The target is a universal stress protein from Pseudomonadota.

Target sequence: MYQKILVPVDGSITSNSALQEAVKLAKRLDACLELVYVYEDAIYLVDENYFNYEELQKTIHSSSEKILAEAAAVVSASGIPVETRLVQSNNERIASLLVKEAERWQAELIVIGTHGHSGFSRLLLGSVAEGVVRMASIPVLLIRGARD

Starting binder sequence: NERERKRRLFRKLVKESFELVREFAEKYGVDEDYLVPVAVDYIRYYRKNIGKKSEEELMKVVRKQKDDIERVAYELYEFRYGDDDDFFRRRRRR

Here is the predicted structure of the unmutated complex.
């Protein structure tokens, strides 16, 4: 039961707390993890006339790759089988993409932090987490970070 | 025209967002890559609201962005170098 656990990551302290809980759970269940990072393509973030588009795209992609790789290294160091998935948003909602990825990978559980990295989310409290809970057909474990 | 004025404001907001990332990454000695997602969240907000909010309203959000980027930078610094974090102690001690 719960042999395949999907963990969205975004580099935040809350996301890291969720990842640490997922590692603990995976050890007890002999499960594997898939870490998923959803990133925004620069073309959907800025207008077509943004003159530094290539630099912006490179920055966003490099940031997402690094954060995902470092999270995977932590999981691997704990002896847990881990896969990574970098997903481009293409102007879709992050929650929708996470649920689609859970279906594709046949996840049996999603472990997700309640909040992302910005205080801006006070008004959008847990919008990604809320969306995942509403849309997922599998259990979702919500993890509160130290700074709630 | 007004459309071009809004595009210039948006580009300025994007530029300022990454200037804040560089500023606070340098100030706290943390990796810029961990601050980029915060900037992207705010840039998404600006894109959705550039035609709906006044420049004054958007500049208030810029102040909030600055506070958030600094807070995340400080949290990353504390998490990495804080004496209370067992994760950092294990990595340093092996």
């Amino acid at each position: 039961m719960y042999q395949k656990i999907l963990v969205p990551v975004d580099g935040s302290i809350t996301s890291n707390s969720a990842l640490q809980e997922a590692v603990k759970l995976a050890k007890r269940l002999d499960a594997c993890l898939e870490l998923v990072y959803v990133y925004e393509d620069a073309i959907y973030l800025v207008d077509e006339n943004y003159f530094n588009y290539e630099e912006l795209q490179k920055t966003i992609h490099s940031s997402s790759e690094k954060i995902l790789a470092e999270a995977a290294a932590v999981v691997s160091a704990s002896g847990i089988p881990v896969e990574t998935r970098l997903v481009q948003s293409n102007n879709e909602r992050i929650a929708s993409l996470l649920v689609k990825e859970a279906e594709r990978w046949q996840a049996e559980l999603i472990v997700i932090g309640t909040h992302g990295h910005s205080g801006f989310s006070r008004l959008l409290l847990g919008s990604v987490a809320e969306g995942v809970v509403r849309m997922a057909s599998i259990p979702v474990l919500l993890i509160r970070g130290a700074r709630d | 025209n007004e459309r071009e004025r809004k595009r210039r404001l948006f580009r300025k907001l994007v530029k300022e967002s990454f200037e804040l990332v560089r500023e606070f990454a340098e100030k706290y000695g943390v990796d810029e890559d961990y601050l980029v997602p915060v900037a992207v969240d705010y840039i998404r907000y600006y894109r959705k609201n550039i035609g709906k909010k006044s420049e004054e309203e958007l500049m208030k959000v810029v102040r909030k962005q600055k506070d958030d980027i600094e807070r995340v930078a400080y949290e990353l610094y504390e998490f990495r170098y804080g004496d209370d974090d067992d994760f950092f102690r294990r990595r340093r001690r092996r």

Every structure and outcome here is a computed prediction, and none rests on a binding measurement.

Problem 1. The binder's Lys15 has no steady target contact. Its Asp33 lies against the target's Ser63 and Lys66, forming a salt bridge with the lysine. What does K15D+D33A do?

Solution. The pair is predicted to strengthen binding and becomes the baseline. Asp15 grazes the target's Tyr50. Ala33 keeps the packing and a backbone hydrogen bond to Ser63, so the salt bridge appears dispensable. The contacts do not explain the gain, and neither substitution can be credited alone.

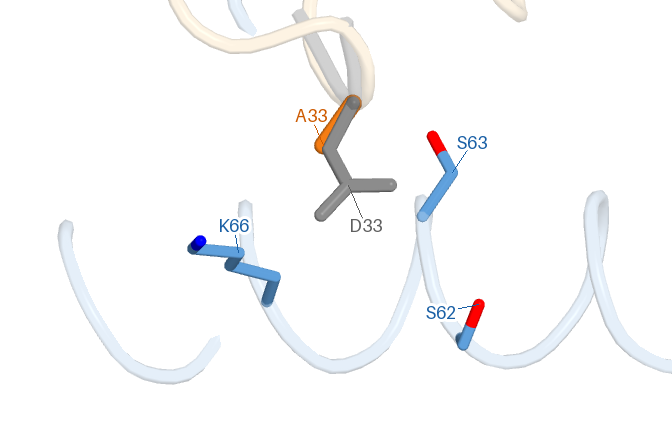
D33A beside the target's Ser63 and Lys66, with the old side chain gray, the new one orange and target residues blue. Dashes in these pictures mark polar contacts in a single prediction; some don't hold up in repeat predictions, and the text doesn't count them.

Problem 2. Lys64, in the binder's third helix, rests on the target's Phe120, while Arg93 makes no lasting contact. How does K64E+R93K compare?

Solution. Predicted binding is about the same, and the baseline stays. Glu64 only brushes Phe120 and Lys93 remains free, suggesting that the original packing contributes little.

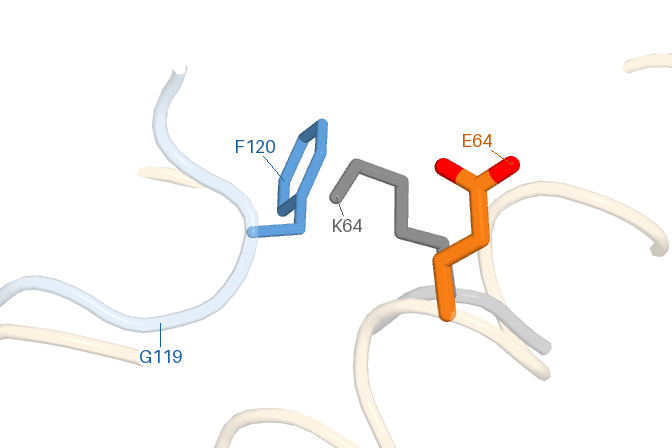
K64E near the target's Gly119 and Phe120.

Problem 3. Phe87, in the binder's tail, has no steady partner in the baseline. What follows from F87Q?

Solution. The score hardly moves, so Phe87 stays. Glutamine finds no partner either, which probably makes the choice between aromatic and polar unimportant here.

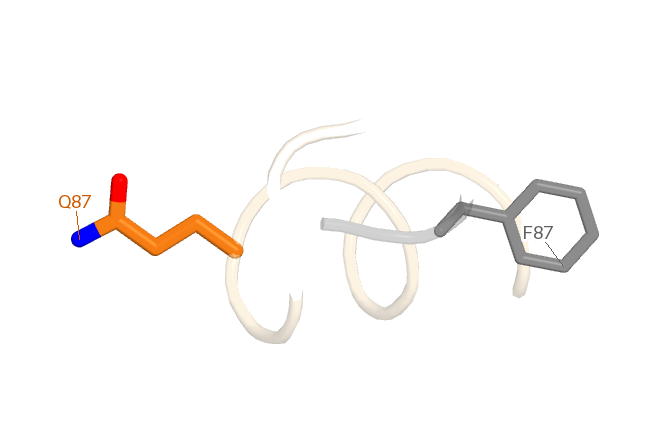
F87Q, with the old binder laid onto the new pose and no target residue close enough to draw.

Problem 4. The binder's Arg11 packs against the target's Tyr50 and Phe51, and its Pro37 against the target's His117. What is the effect of R11M+P37N?

Solution. Computed binding goes down, and the pair is dropped. Met11 retains only Tyr50. Asn37 hydrogen-bonds to the target's Tyr37, His117 and Asp10 backbone, while the binder's Ala33 loses its packing on Lys66. The new bonds may not repay the cost of stripping water from an amide, though either substitution could be responsible.

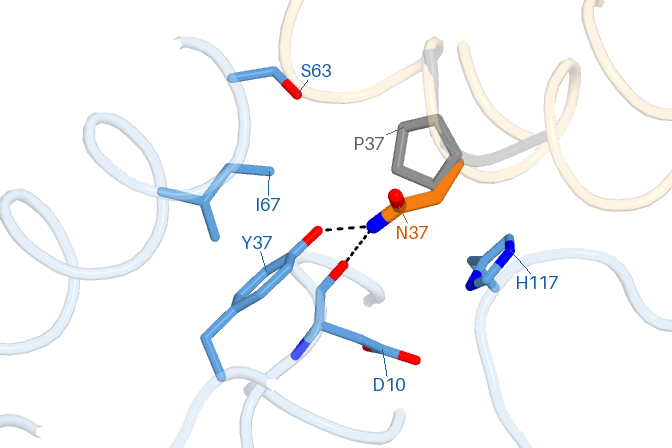
P37N among the target's Asp10, Tyr37 and His117.

Problem 5. In the binder's first helix, Arg7 skims the target's Asp47 and Asn49, and Asp15 skims Tyr50. How does R7H+D15S fare?

Solution. It is level with the baseline by the score and is not kept. Neither new residue holds a contact, so those glancing touches seem worth little in this design.

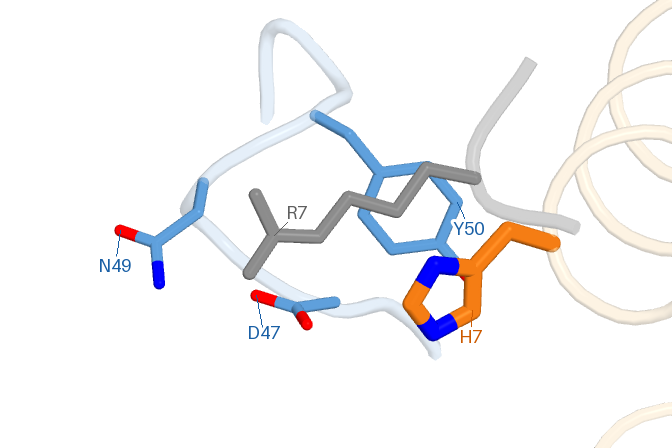
R7H near the target's Asp47, Asn49 and Tyr50.

Problem 6. The binder's Asp41 has no steady contact in this baseline, and Lys64 lies on the target's Phe120. What does D41E+K64G change?

Solution. Predicted binding is essentially unchanged, and the baseline stands. The longer Glu41 reaches the target's Ser118, while Gly64 gives up Phe120. The effects may cancel, or both may be small.

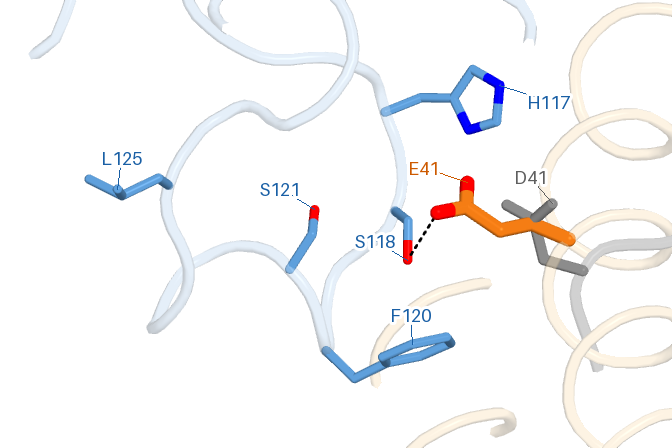
D41E beside the target's His117, Ser118 and Phe120.

Problem 7. The binder's Arg11 touches the target's Tyr50 and Phe51, and its Asp68 sits against the target's Gly119. What happens with R11N+D68I?

Solution. This design is superior by the score and is the new baseline. Asn11 keeps Tyr50, Ile68 meets the target's Ser118, and the binder's Asp15 now packs on Tyr50 too. A shorter residue at 11 may let the first helix settle around that ring, but the round does not separate the substitutions.

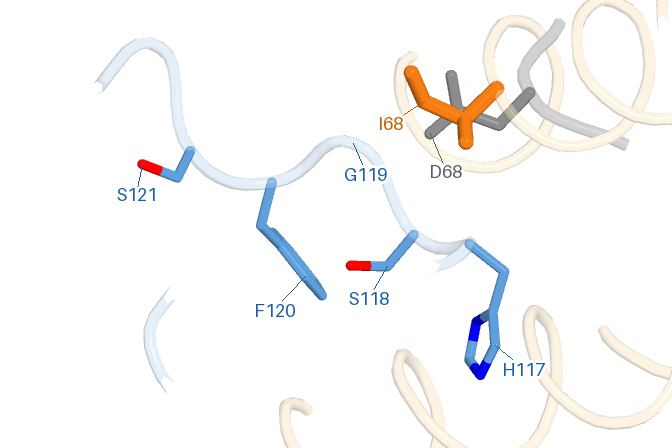
D68I beside the target's Ser118, Gly119 and Phe120.

Problem 8. The binder's Tyr34 packs against the target's Gly11, Ile67 and Glu70, hydrogen-bonding to the glutamate. Its Pro37 contacts Ile67 and His117. What does Y34N+P37N do?

Solution. It is predicted to bind far worse and is discarded. Asn34 scarcely reaches Ile67 and Glu70. Asn37 trades its packing for hydrogen bonds to the target's Tyr37 and Asp10 backbone, and the binder's Ala33 loses its bond to Ser63. Stripping both rings away from the hydrophobic Ile67 is a likely cause.

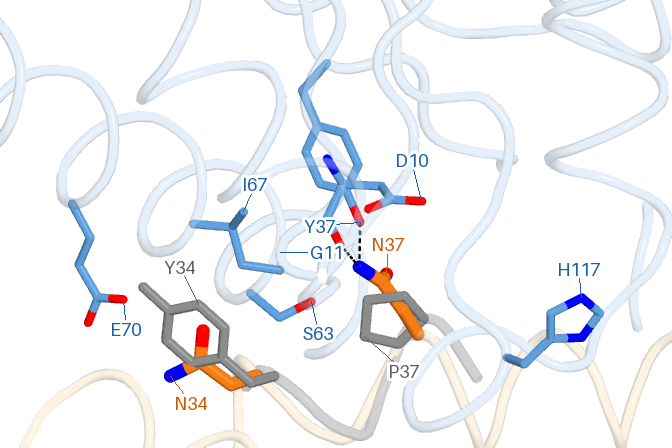
Y34N+P37N among the target's Asp10, Gly11, Tyr37, Ile67 and Glu70.

Problem 9. The binder's Ile68 rests on the target's Ser118. How does I68E compare?

Solution. Computed binding holds steady, and isoleucine stays. Glu68 packs against Ser118 and Gly119 and hydrogen-bonds to the Gly119 backbone. This loop apparently accepts either a hydrophobic or an acidic neighbor.

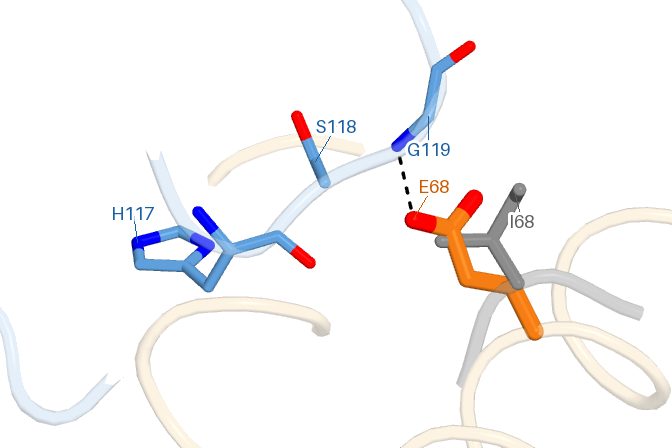
I68E beside the target's Ser118 and Gly119.

Problem 10. Phe18, in the binder's first helix, lies against the target's Leu56 and Thr59. What is the result of F18M?

Solution. Computed binding goes up, and Met18 joins the baseline. It packs on Leu56 alone, while the binder's Asp15 gains a hydrogen bond to the target's Asn52. A flexible hydrophobic chain may fit this helix surface better than a rigid ring, allowing nearby residues to adjust.

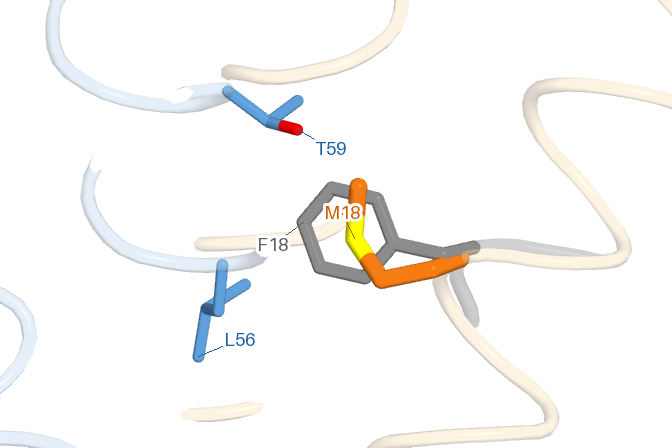
F18M against the target's Leu56 and Thr59.

Problem 11. The binder's Tyr34 packs on the target's Gly11 and Ile67 and hydrogen-bonds to Glu70. Its Val40 touches Leu45 and Ile60. How does Y34L+V40A fare?

Solution. It is far inferior by the score, so the baseline remains. Leu34 only grazes Ile67 and Glu70 and has no hydroxyl for the bond, while Ala40 barely reaches Leu45. Both probably leave gaps in the packing, though their shares of the loss are unknown.

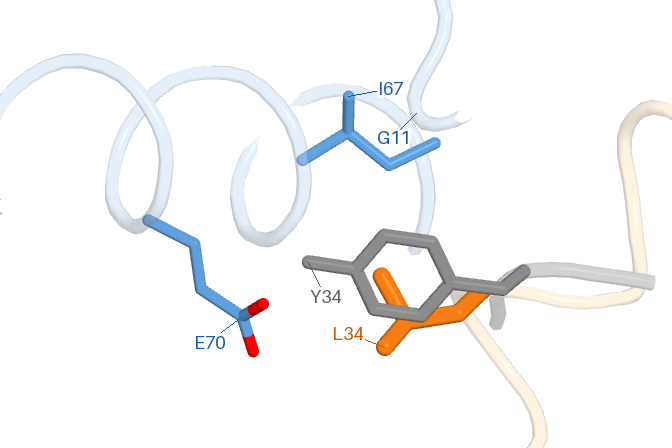
Y34L near the target's Gly11, Ile67 and Glu70.

Problem 12. Neither Phe87 nor Arg91 in the binder's tail holds on to the target. What does F87Q+R91K do?

Solution. The prediction is much the same, and the pair is left out. Both replacements also lack partners, consistent with a tail outside the interface.

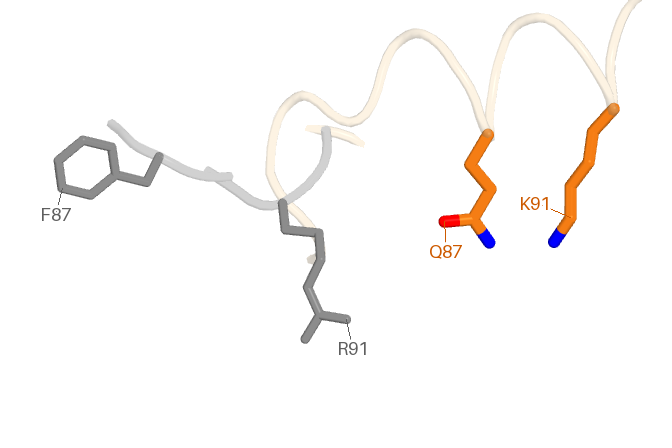
F87Q+R91K, with the old binder laid onto the new pose and no target residue within drawing range.

Problem 13. In the current baseline, the binder's Lys64 has no steady contact. What does K64E do on its own?

Solution. Predicted binding neither rises nor falls appreciably, so lysine stays. Glu64 brushes the target's Gly119, Phe120 and Ser121, all uncharged, which may explain why reversing the charge matters so little.

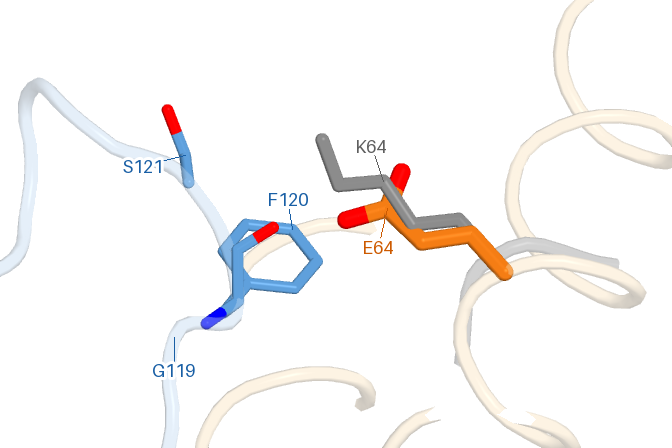
K64E near the target's Gly119, Phe120 and Ser121.

Problem 14. The binder's Leu20 makes no lasting target contact, and its Ile68 now rests on the target's Phe120. What follows from L20Y+I68D?

Solution. The design roughly ties with the baseline by the score and is not adopted. Tyr20 gains no partner, and Asp68 hydrogen-bonds to the Gly119 backbone. Since aspartate returns without evident cost, the gain in round 7 may owe more to R11N.

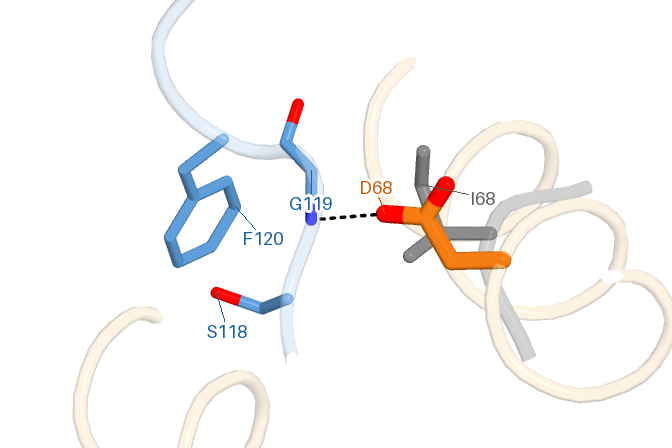
I68D beside the target's Ser118, Gly119 and Phe120.

Problem 15. The binder's Arg22 grazes the target's Glu55. Its Arg47 packs on Leu45 and hydrogen-bonds to the backbone of Tyr44 and Leu45. What is the effect of R22A+R47Q?

Solution. Computed binding stays about level, and the baseline holds. Ala22 loses touch, but Gln47 reproduces the arginine's contacts, and the binder's Asp41 picks up packing on Ser118. Position 47 seems to need a hydrogen-bond donor more than a charge.

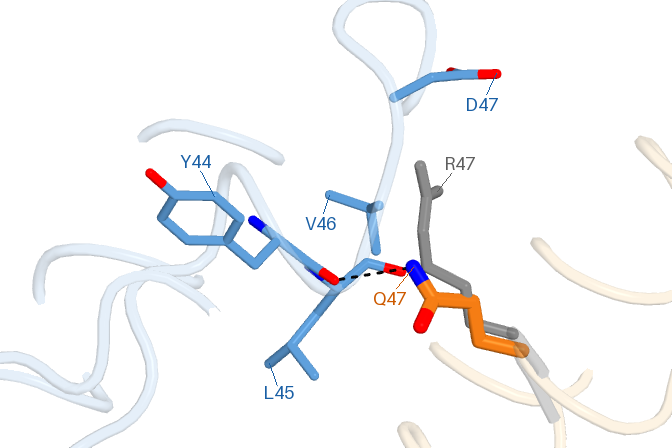
R47Q beside the target's Tyr44 and Leu45.

Problem 16. Arg3 and Phe87, near opposite ends of the binder, have no steady target partners. How does R3K+F87Q compare?

Solution. It is predicted to bind about equally well and is set aside. Neither replacement engages the target, which probably accounts for the tie.

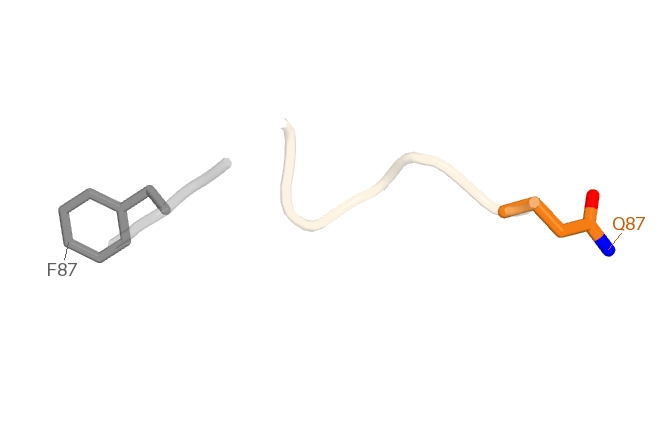
F87Q, with the old binder laid onto the new pose and no target residue near enough to show.

Problem 17. The binder's Asp85 and Phe87 both lack stable contact with the target. What does D85G+F87Q change?

Solution. The score shows no real difference, and neither is carried forward. Gly85 and Gln87 also make no steady contact, so any added flexibility seems immaterial.

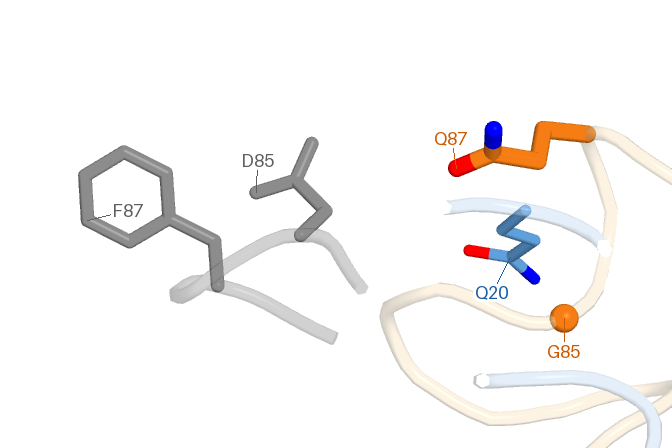
D85G+F87Q and the target's Gln20, with the old binder laid onto the new pose.

Problem 18. Gly82, just past the binder's third helix, has no steady contact. What happens with G82R?

Solution. Predicted binding is little changed, and glycine stays. Arg82 finds no lasting partner, so its length and charge apparently go unused.

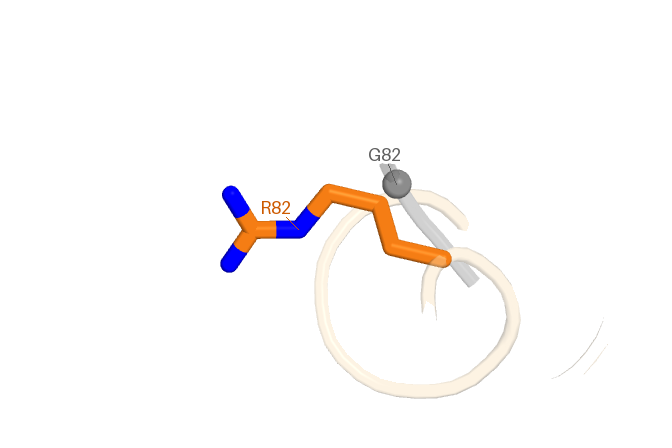
G82R, with no target residue close enough to draw.

The best design overall comes from round 10 and carries R11N+K15D+F18M+D33A+D68I. It is far superior to the start by the score, and its interface is predicted with confidence.

Final binder sequence: NERERKRRLFNKLVDESMELVREFAEKYGVDEAYLVPVAVDYIRYYRKNIGKKSEEELMKVVRKQKDIIERVAYELYEFRYGDDDDFFRRRRRR

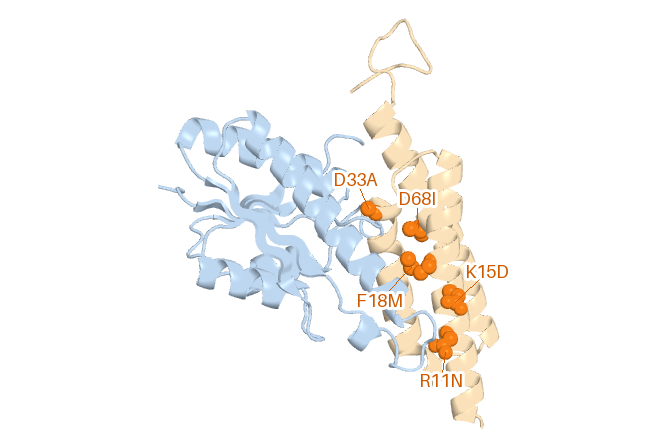
The final complex, with the target pale blue, the binder pale orange and side chains that differ from the start as orange spheres.

The predictions favor a binder whose second helix packs closely against the target. That means tyrosine at 34, covering the target's Gly11 and Ile67 and bonding to Glu70; proline at 37, against Ile67 and His117; and valine at 40, against Leu45 and Ile60. These were changed only in pairs, so their individual weights are uncertain. Alanine suffices at binder position 33, and either arginine or glutamine at 47 can bond to the target's backbone.

On the binder's first helix, the clearest preference is for methionine over phenylalanine at 18, facing the target's Leu56. Asn11 and Asp15 are compatible with the target's Tyr50, and Asp15 also bonds to Asn52, though neither was tested alone. Binder positions 64 and 68 tolerate varied chemistry, and the tail substitutions bring no predicted gain. The changes to avoid are smaller side chains at 34 and 40, and asparagine at 37, whose extra hydrogen bonds came with weaker predicted binding both times it was tried.